Substitutions in a minibinder against a Bacteroidota N-acetyltransferase

Target, the N-acetyltransferase (possibly one domain of it): MIIREITQNDDKAIAHIIRKSLEEYGENKAGTIYFDPILDHMSDQYQQEDSAYFVIEENHQILGGAGIAPLIGEHQKTCELQRIFLKASARGKGLGKMLMEQCLHFARSQAYQQVYLETLPSLKEAVLLYEKYGFQKLEKSMGNTGHAACDLPMLLKL

Starting binder, 64 residues: MRKYYMYFDADRQLDVPDDENVVAVVKKPEGFVMVFFVVPDGDEELFERVARRVDRIVEELLRQ

Co-folded model of the target and the binder:
Amino acid sequence: MIIREITQNDDKAIAHIIRKSLEEYGENKAGTIYFDPILDHMSDQYQQEDSAYFVIEENHQILGGAGIAPLIGEHQKTCELQRIFLKASARGKGLGKMLMEQCLHFARSQAYQQVYLETLPSLKEAVLLYEKYGFQKLEKSMGNTGHAACDLPMLLKL
Amino acid sequence: MRKYYMYFDADRQLDVPDDENVVAVVKKPEGFVMVFFVVPDGDEELFERVARRVDRIVEELLRQ
């Protein structure tokens, strides 16, 4: 398994994986990232030094990815763990753990003190992974609140 | 330079031999060893050689 930063050559594969995953979860709806054209340009979204999107590949095939970006407005330096997705055939094989380890490695290298995420409570396997890493459920969202009504906010102190 | 991270299931530190492209070998608490290596941008042939060499070395170390 090889993890590396996203390039423009990866944008189509990542967009396909994310959209297929959203379809499988029943989240292929207006107002989600499914229809957001940003999804087709993921490499462009992670150009700042304190951000990165990591792809995981095997045999030159992109299997999924996860990203880190700054969460502005918090007293402690905080990042958000964003857009963790694996294609269906790659799930249940420990690759989510590898992407998590890489994202935490990057977050520590950038001196972030906290990692924030929002997830769907119905994604029970993902929630269990986050809790295993020490993420704690929050009662209120941090930073941007656009997802507060539907999402489960969680926080990890590094 | 392009940065690559190879993850291996391992429950112990691995003494990977010196390699000019390997920057670090890190034991993670969660049962991984991560090998961090770099190659020049666009040098796919060197990337493949380093990746195959690292994979072989780690597999041999894990058999010990």

The site on the target comprised an N-terminal strand, Ile2 to Arg4, and a helical surface running from Lys97 to His105 and on to Lys132 and Tyr133. The binder's first strand made backbone hydrogen bonds with the target's N-terminus, its second and third strands met the helical surface, and its helix reached target Ile2. Nothing was measured experimentally; all structures and binding effects were computational predictions.

The first candidate changed binder Glu30 to Arg and Phe47 to Trp. Glu30, in a loop, lay against target Tyr133 and the like-charged Glu101, while Phe47, in the helix, rested on target Ile2. Computationally, this binder bound far less favorably than the start, which remained the running best. No reliable pose emerged, so any relief of charge repulsion was apparently insufficient, and neither substitution could be blamed alone.

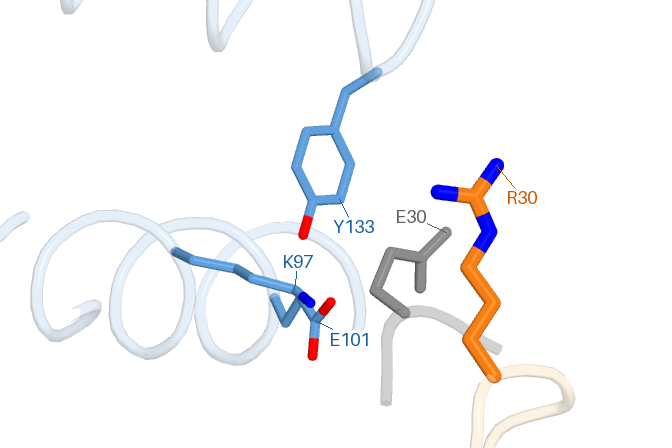
Binder Glu30 to Arg near target Lys97, Glu101 and Tyr133, with the old side chain gray, the new one orange and target residues blue. Dashes in these pictures mark polar contacts in a single prediction; a bond that most other predictions lack is treated as absent in the text.

Next came binder Tyr5 to Leu with Ala51 to Val. Tyr5, in the first strand, paired its backbone with target Ile3 and lay against Ile3 and Gln102; Ala51, in the helix, grazed target Ile2. Predicted affinity fell sharply relative to the running best. The binder could not be placed with confidence. Losing the ring may have weakened the strand pairing, though the bulkier valine could also have contributed.

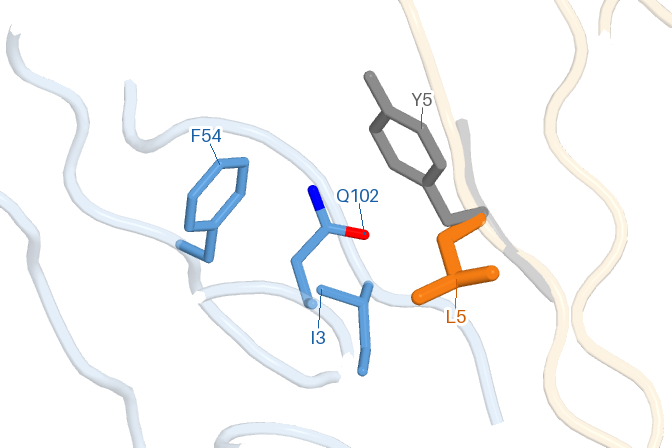
Binder Tyr5 to Leu, with target Ile3, Phe54 and Gln102.

Binder Phe47 to Ser was tried alone, at the contact with target Ile2. The interface was predicted to bind far worse. The pose was uncertain, but a small polar side chain probably removed hydrophobic contact that this version of the binder relied on.

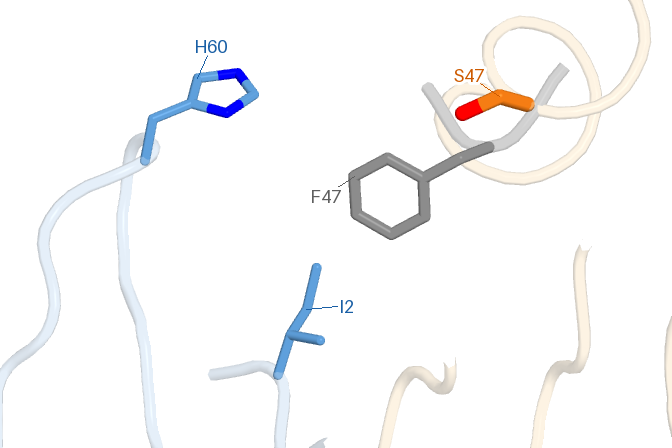
Binder Phe47 to Ser, overlaid on the earlier pose, with target Ile2 and His60.

Another candidate combined binder Lys28 to Ser and Glu30 to Lys. Lys28, in the second strand, hydrogen-bonded to target His105, and Glu30 sat against target Glu101 and Tyr133. Relative to the running best, the pair made a much poorer predicted binder, with no dependable pose. Serine was perhaps too short to reach the histidine, although this was also the second loss involving a positive charge at binder position 30.

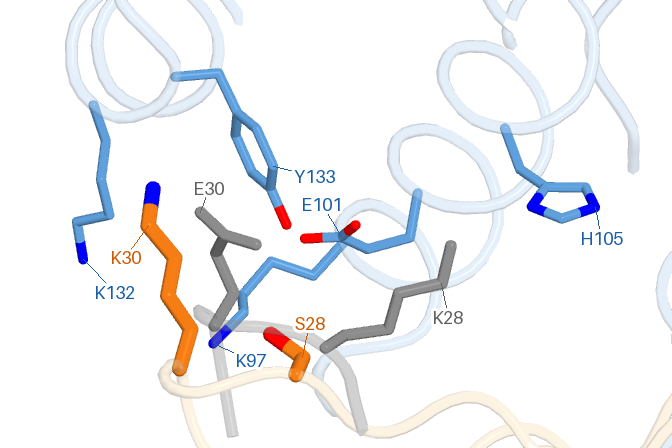
Binder Glu30 to Lys and Lys28 to Ser, overlaid on the earlier pose, with target Lys97, Glu101, His105, Lys132 and Tyr133.

Binder Tyr5 to Leu was then paired with Lys28 to His, altering the residues that met target Ile3 and Gln102 on one side and His105 on the other. By the model's reckoning, the candidate was a far weaker binder than the running best. Its placement was unresolved. Both candidates containing Leu5 had fared badly, which suggested a need for the tyrosine without isolating it.

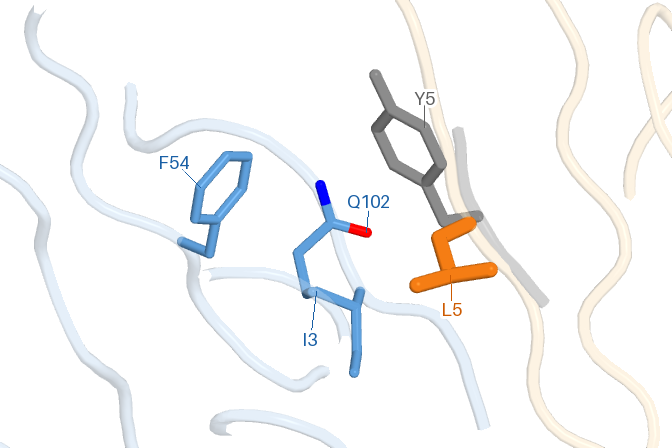
Binder Tyr5 to Leu beside target Ile3, Phe54 and Gln102.

In the binder's first strand, Tyr4 to Arg accompanied Tyr7 to Ser. Tyr4 lay on target Arg4. Tyr7 touched target Ile3 and Met98, hydrogen-bonded to Gln102 and paired its backbone with Met1. The candidate was computed to bind less favorably than the running best. No trustworthy pose was found. Serine would give up most of the tyrosine's packing, and the new arginine might repel the target's own.

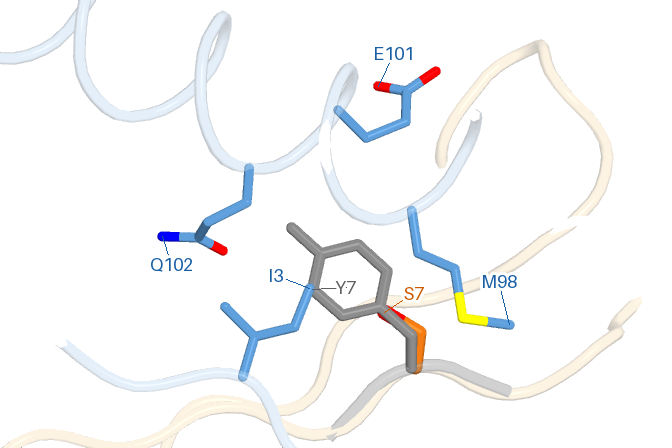
Binder Tyr7 to Ser, overlaid on the earlier pose, with target Ile3, Met98, Glu101 and Gln102.

Binder Phe32 to Leu changed a third-strand residue seated against target Lys97, Met98 and Glu101. Predicted affinity rose greatly, and this became the running best. Leucine kept the same neighbors. Binder Asp9 gained a salt bridge to target Lys97, binder Pro29 met target Glu101, and binder Glu30 left that glutamate for target Lys132. The smaller hydrophobic side chain probably let the sheet settle into a position with better charge pairing.

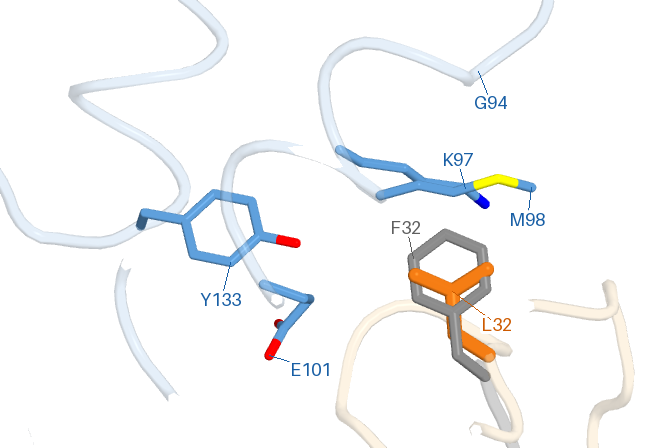
Binder Phe32 to Leu, with target Gly94, Lys97, Met98, Glu101 and Tyr133.

On that background came binder Pro29 to Tyr and Phe47 to Met. Pro29, in the second strand, touched target Glu101, and Phe47 still touched target Ile2. The modelled interface bound far worse. With no reliable pose, crowding by tyrosine, loss of proline's rigidity and loss of the phenyl ring could not be told apart.

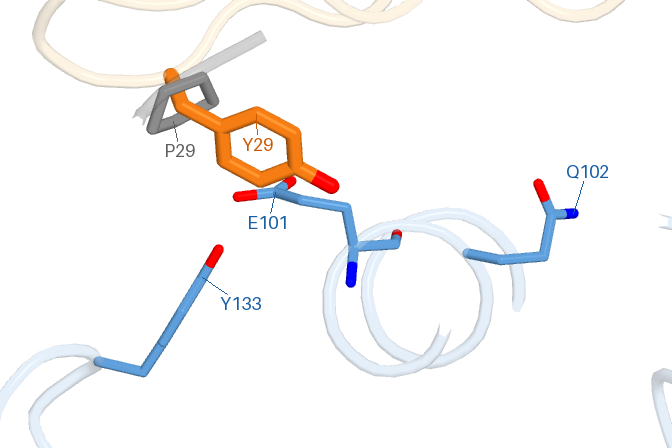
Binder Pro29 to Tyr, overlaid on the earlier pose, with target Glu101, Gln102 and Tyr133.

Binder Glu30 to Met was tried singly. The glutamate now lay against target Lys132 and Tyr133, with a salt bridge to Lys132 and a backbone hydrogen bond to Lys97. The substitution made a much poorer predicted binder than the running best. The complex became uncertain, suggesting that the salt bridge mattered in this background.

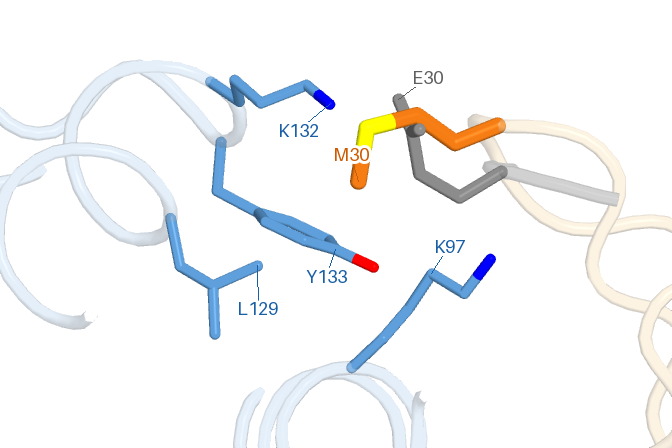
Binder Glu30 to Met, with target Lys97, Leu129, Lys132 and Tyr133.

Binder Pro29 to Gly replaced the ring that touched target Glu101. The model rated it a far weaker binder than the running best. Glycine held no lasting contact with the target, and its flexibility may have loosened the adjoining loop in this design.

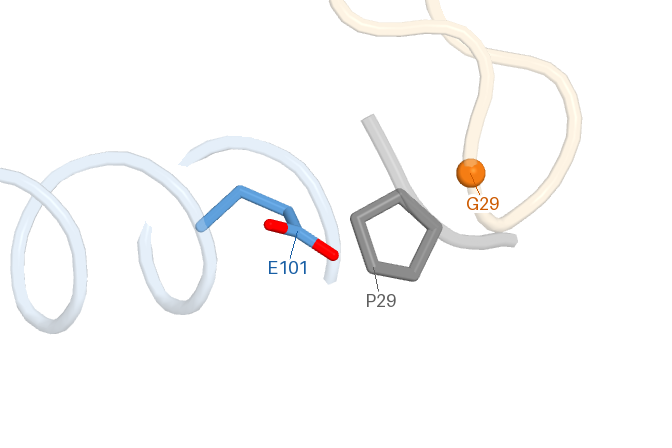
Binder Pro29 to Gly, with target Glu101.

Binder Val26 to Glu altered a second-strand position that had no consistent target contact. Computationally, it bound more favorably than the running best and was carried forward. Glu26 only brushed target His105. A polar interaction with the histidine was plausible, but so faint a contact explained little.

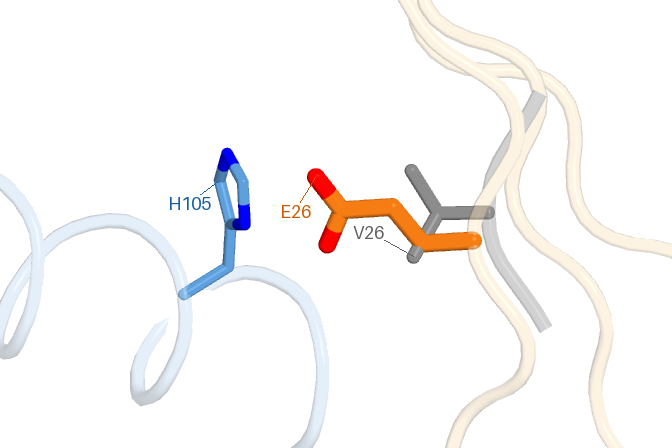
Binder Val26 to Glu, with target His105.

With Glu26 present, binder Pro29 to Gly was repeated, the proline still resting on target Glu101. Predicted affinity roughly matched the running best, and proline stayed. This time glycine made a backbone hydrogen bond to that glutamate, which may have offset the lost packing. The cost of the substitution evidently depended on the surrounding sequence.

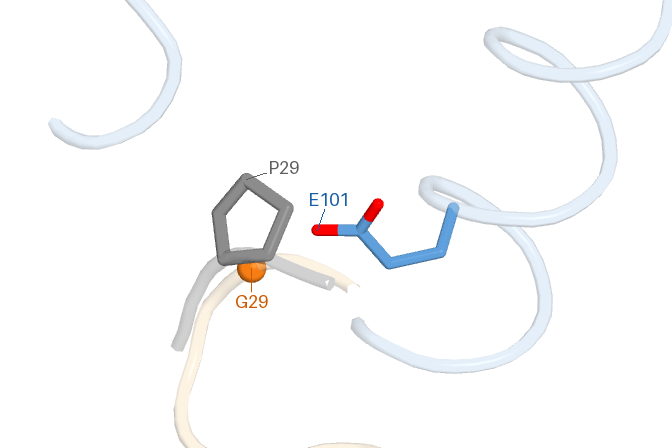
Binder Pro29 to Gly beside target Glu101.

Binder Glu30 to Met was next combined with Phe36 to Glu. Glu30 still met target Lys97, Lys132 and Tyr133, whereas Phe36, in the third strand, had no stable target partner. The interface was predicted to bind better, and both substitutions were kept. Met30 lost the salt bridge but retained the backbone hydrogen bond and the packing. Glu36 stayed off the target, while binder Phe37 gained contact with target Ile2. Methionine could suit a tyrosine ring and a lysine's hydrocarbon stem, but its earlier loss suggested that it needed Glu26, Glu36 or both.

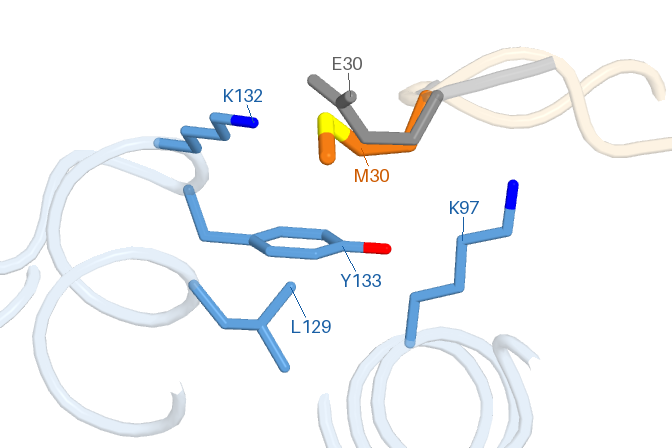
Binder Glu30 to Met among target Lys97, Leu129, Lys132 and Tyr133.

Binder Glu44 to Lys reversed a charge on the helix where it grazed target His60. The result was a roughly equivalent predicted binder and was not kept. Lysine found no regular partner, consistent with a peripheral position.

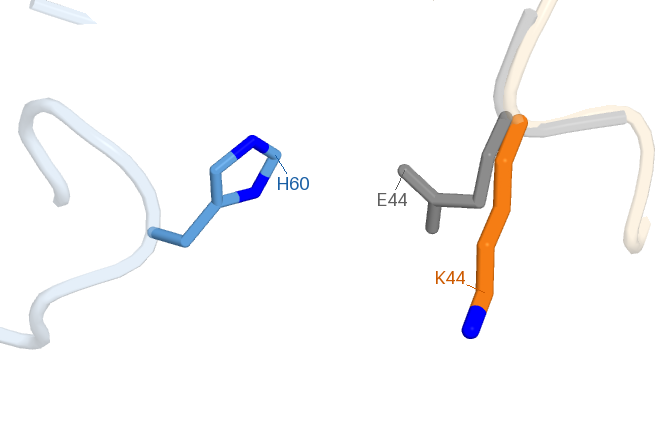
Binder Glu44 to Lys, with target His60.

Binder Met34 to Pro changed a third-strand residue lying against target His105. By the model's reckoning, this was a far weaker binder than the running best, and it had no credible pose. Proline lacks a backbone amide hydrogen and fits poorly within a sheet, so it probably disturbed the fold as well as the contact.

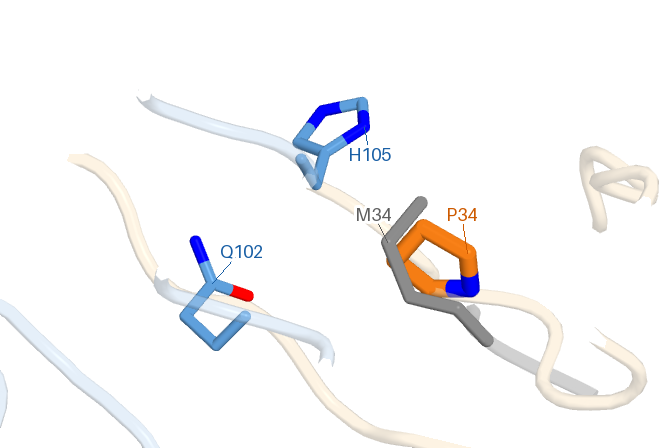
Binder Met34 to Pro, with target Gln102 and His105.

Binder Phe47 to His revisited the contact with target Ile2. Computationally, it bound comparably to the running best, which was retained. Histidine only skimmed target Ile2 and Glu57. Binder Met6 and Phe37 also left Ile2, but binder Ala51 moved onto it and binder Glu48 met target His60. These helix contacts may have compensated.

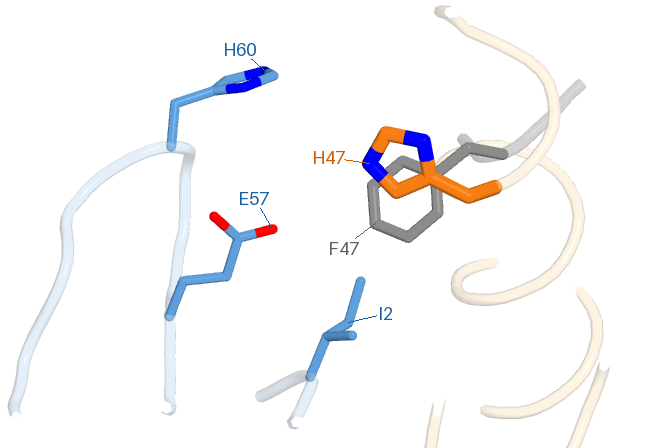
Binder Phe47 to His, with target Ile2, Glu57 and His60.

Binder Asp18 to Leu came with Phe47 to Val. Asp18 sat in a loop without lasting target contact, and Phe47 lay on target Ile2. Predicted affinity increased, and the pair entered the running best. Leu18 did not engage the target, and Val47 just reached Ile2. As with histidine, binder Ala51 replaced Met6 and Phe37 against that isoleucine, and binder Glu48 met target His60. That shift had brought no gain before, so the contacts did not explain the improvement, and neither substitution could take sole credit.

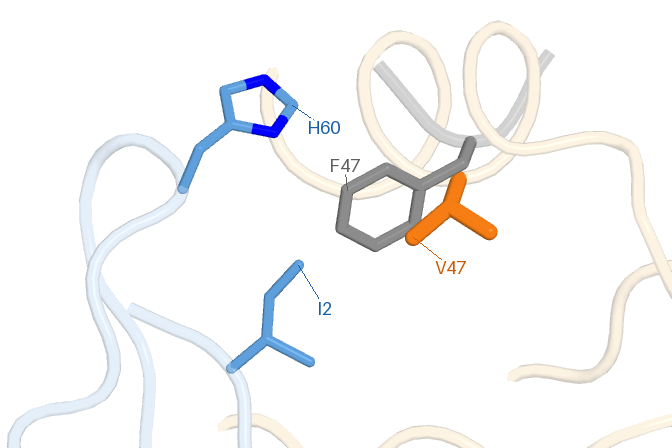
Binder Phe47 to Val, with target Ile2 and His60.

Binder Asp9 to Glu lengthened the first-strand side chain that formed a salt bridge with target Lys97. The modelled interface bound about the same, so aspartate stayed. Glutamate kept the bridge and added packing on the lysine, suggesting that charge mattered more than length.

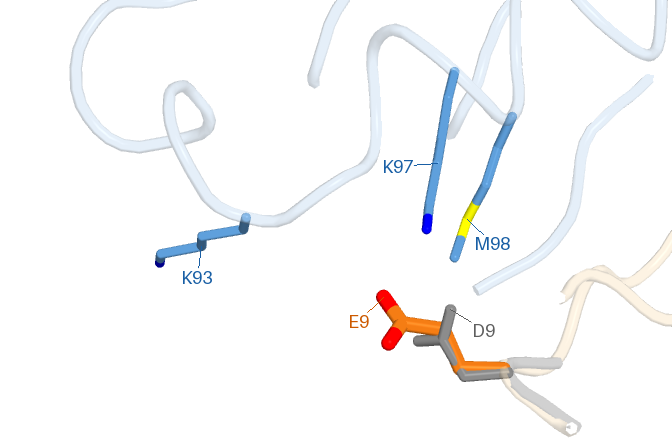
Binder Asp9 to Glu, with target Lys93, Lys97 and Met98.

Binder Arg2 to Ser shortened a first-strand residue that by then lightly touched target Thr7. Relative to the running best, it made an essentially equivalent predicted binder and was not adopted. Serine had no persistent contact, so the arginine had probably contributed little.

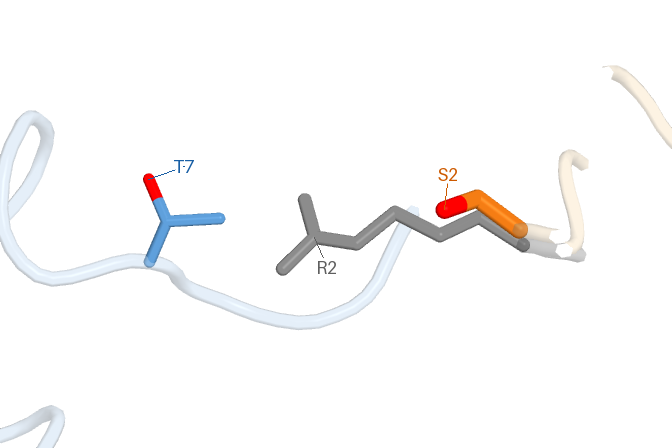
Binder Arg2 to Ser, with target Thr7.

The best design overall carried Asp18 to Leu, Val26 to Glu, Glu30 to Met, Phe32 to Leu, Phe36 to Glu and Phe47 to Val. It was predicted to bind far better than the start, with a confidently modelled interface.

Final binder: MRKYYMYFDADRQLDVPLDENVVAVEKKPMGLVMVEFVVPDGDEELVERVARRVDRIVEELLRQ

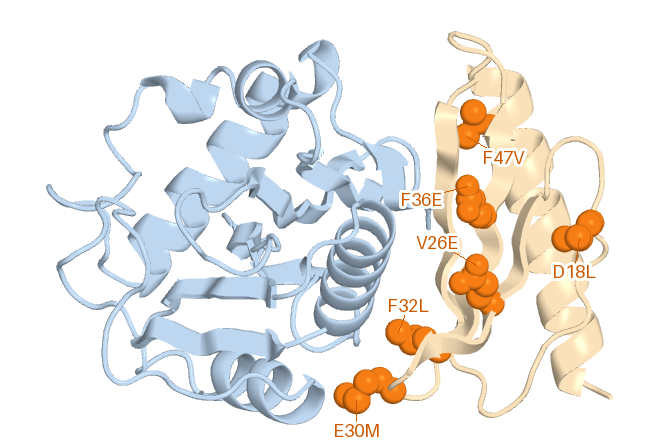
The final complex, with the target pale blue, the binder pale orange and side chains that differ from the start as orange spheres.

For this target, the predictions favored a binder strand paired with target Ile3 and bearing tyrosines: Tyr4 against target Ile2 and Arg4, Tyr5 against Ile3 and Gln102, and Tyr7 spanning Ile3, Met98 and Glu101 while hydrogen-bonding to Gln102. These tyrosines were changed only in double substitutions, so their individual worth was inferred. The clearest preference was leucine over phenylalanine at binder position 32, against target Lys97 and Met98. Around it, the favored binder offered an acid of either length at position 9 to target Lys97, and Lys28, Met34 and the more distant Glu26 to target His105. Binder Met30 covered target Lys132 and Tyr133, while binder Glu48 and Ala51 met target His60 and Ile2, respectively.

The predictions disfavored proline at binder position 34, and candidates that removed the first-strand tyrosines or placed a positive charge at position 30. Other choices depended on background. Gly29, Met30 and loss of the Phe47 ring were costly in earlier designs and tolerated in later ones, so the predictions supported such changes only once the rest of the binder had improved.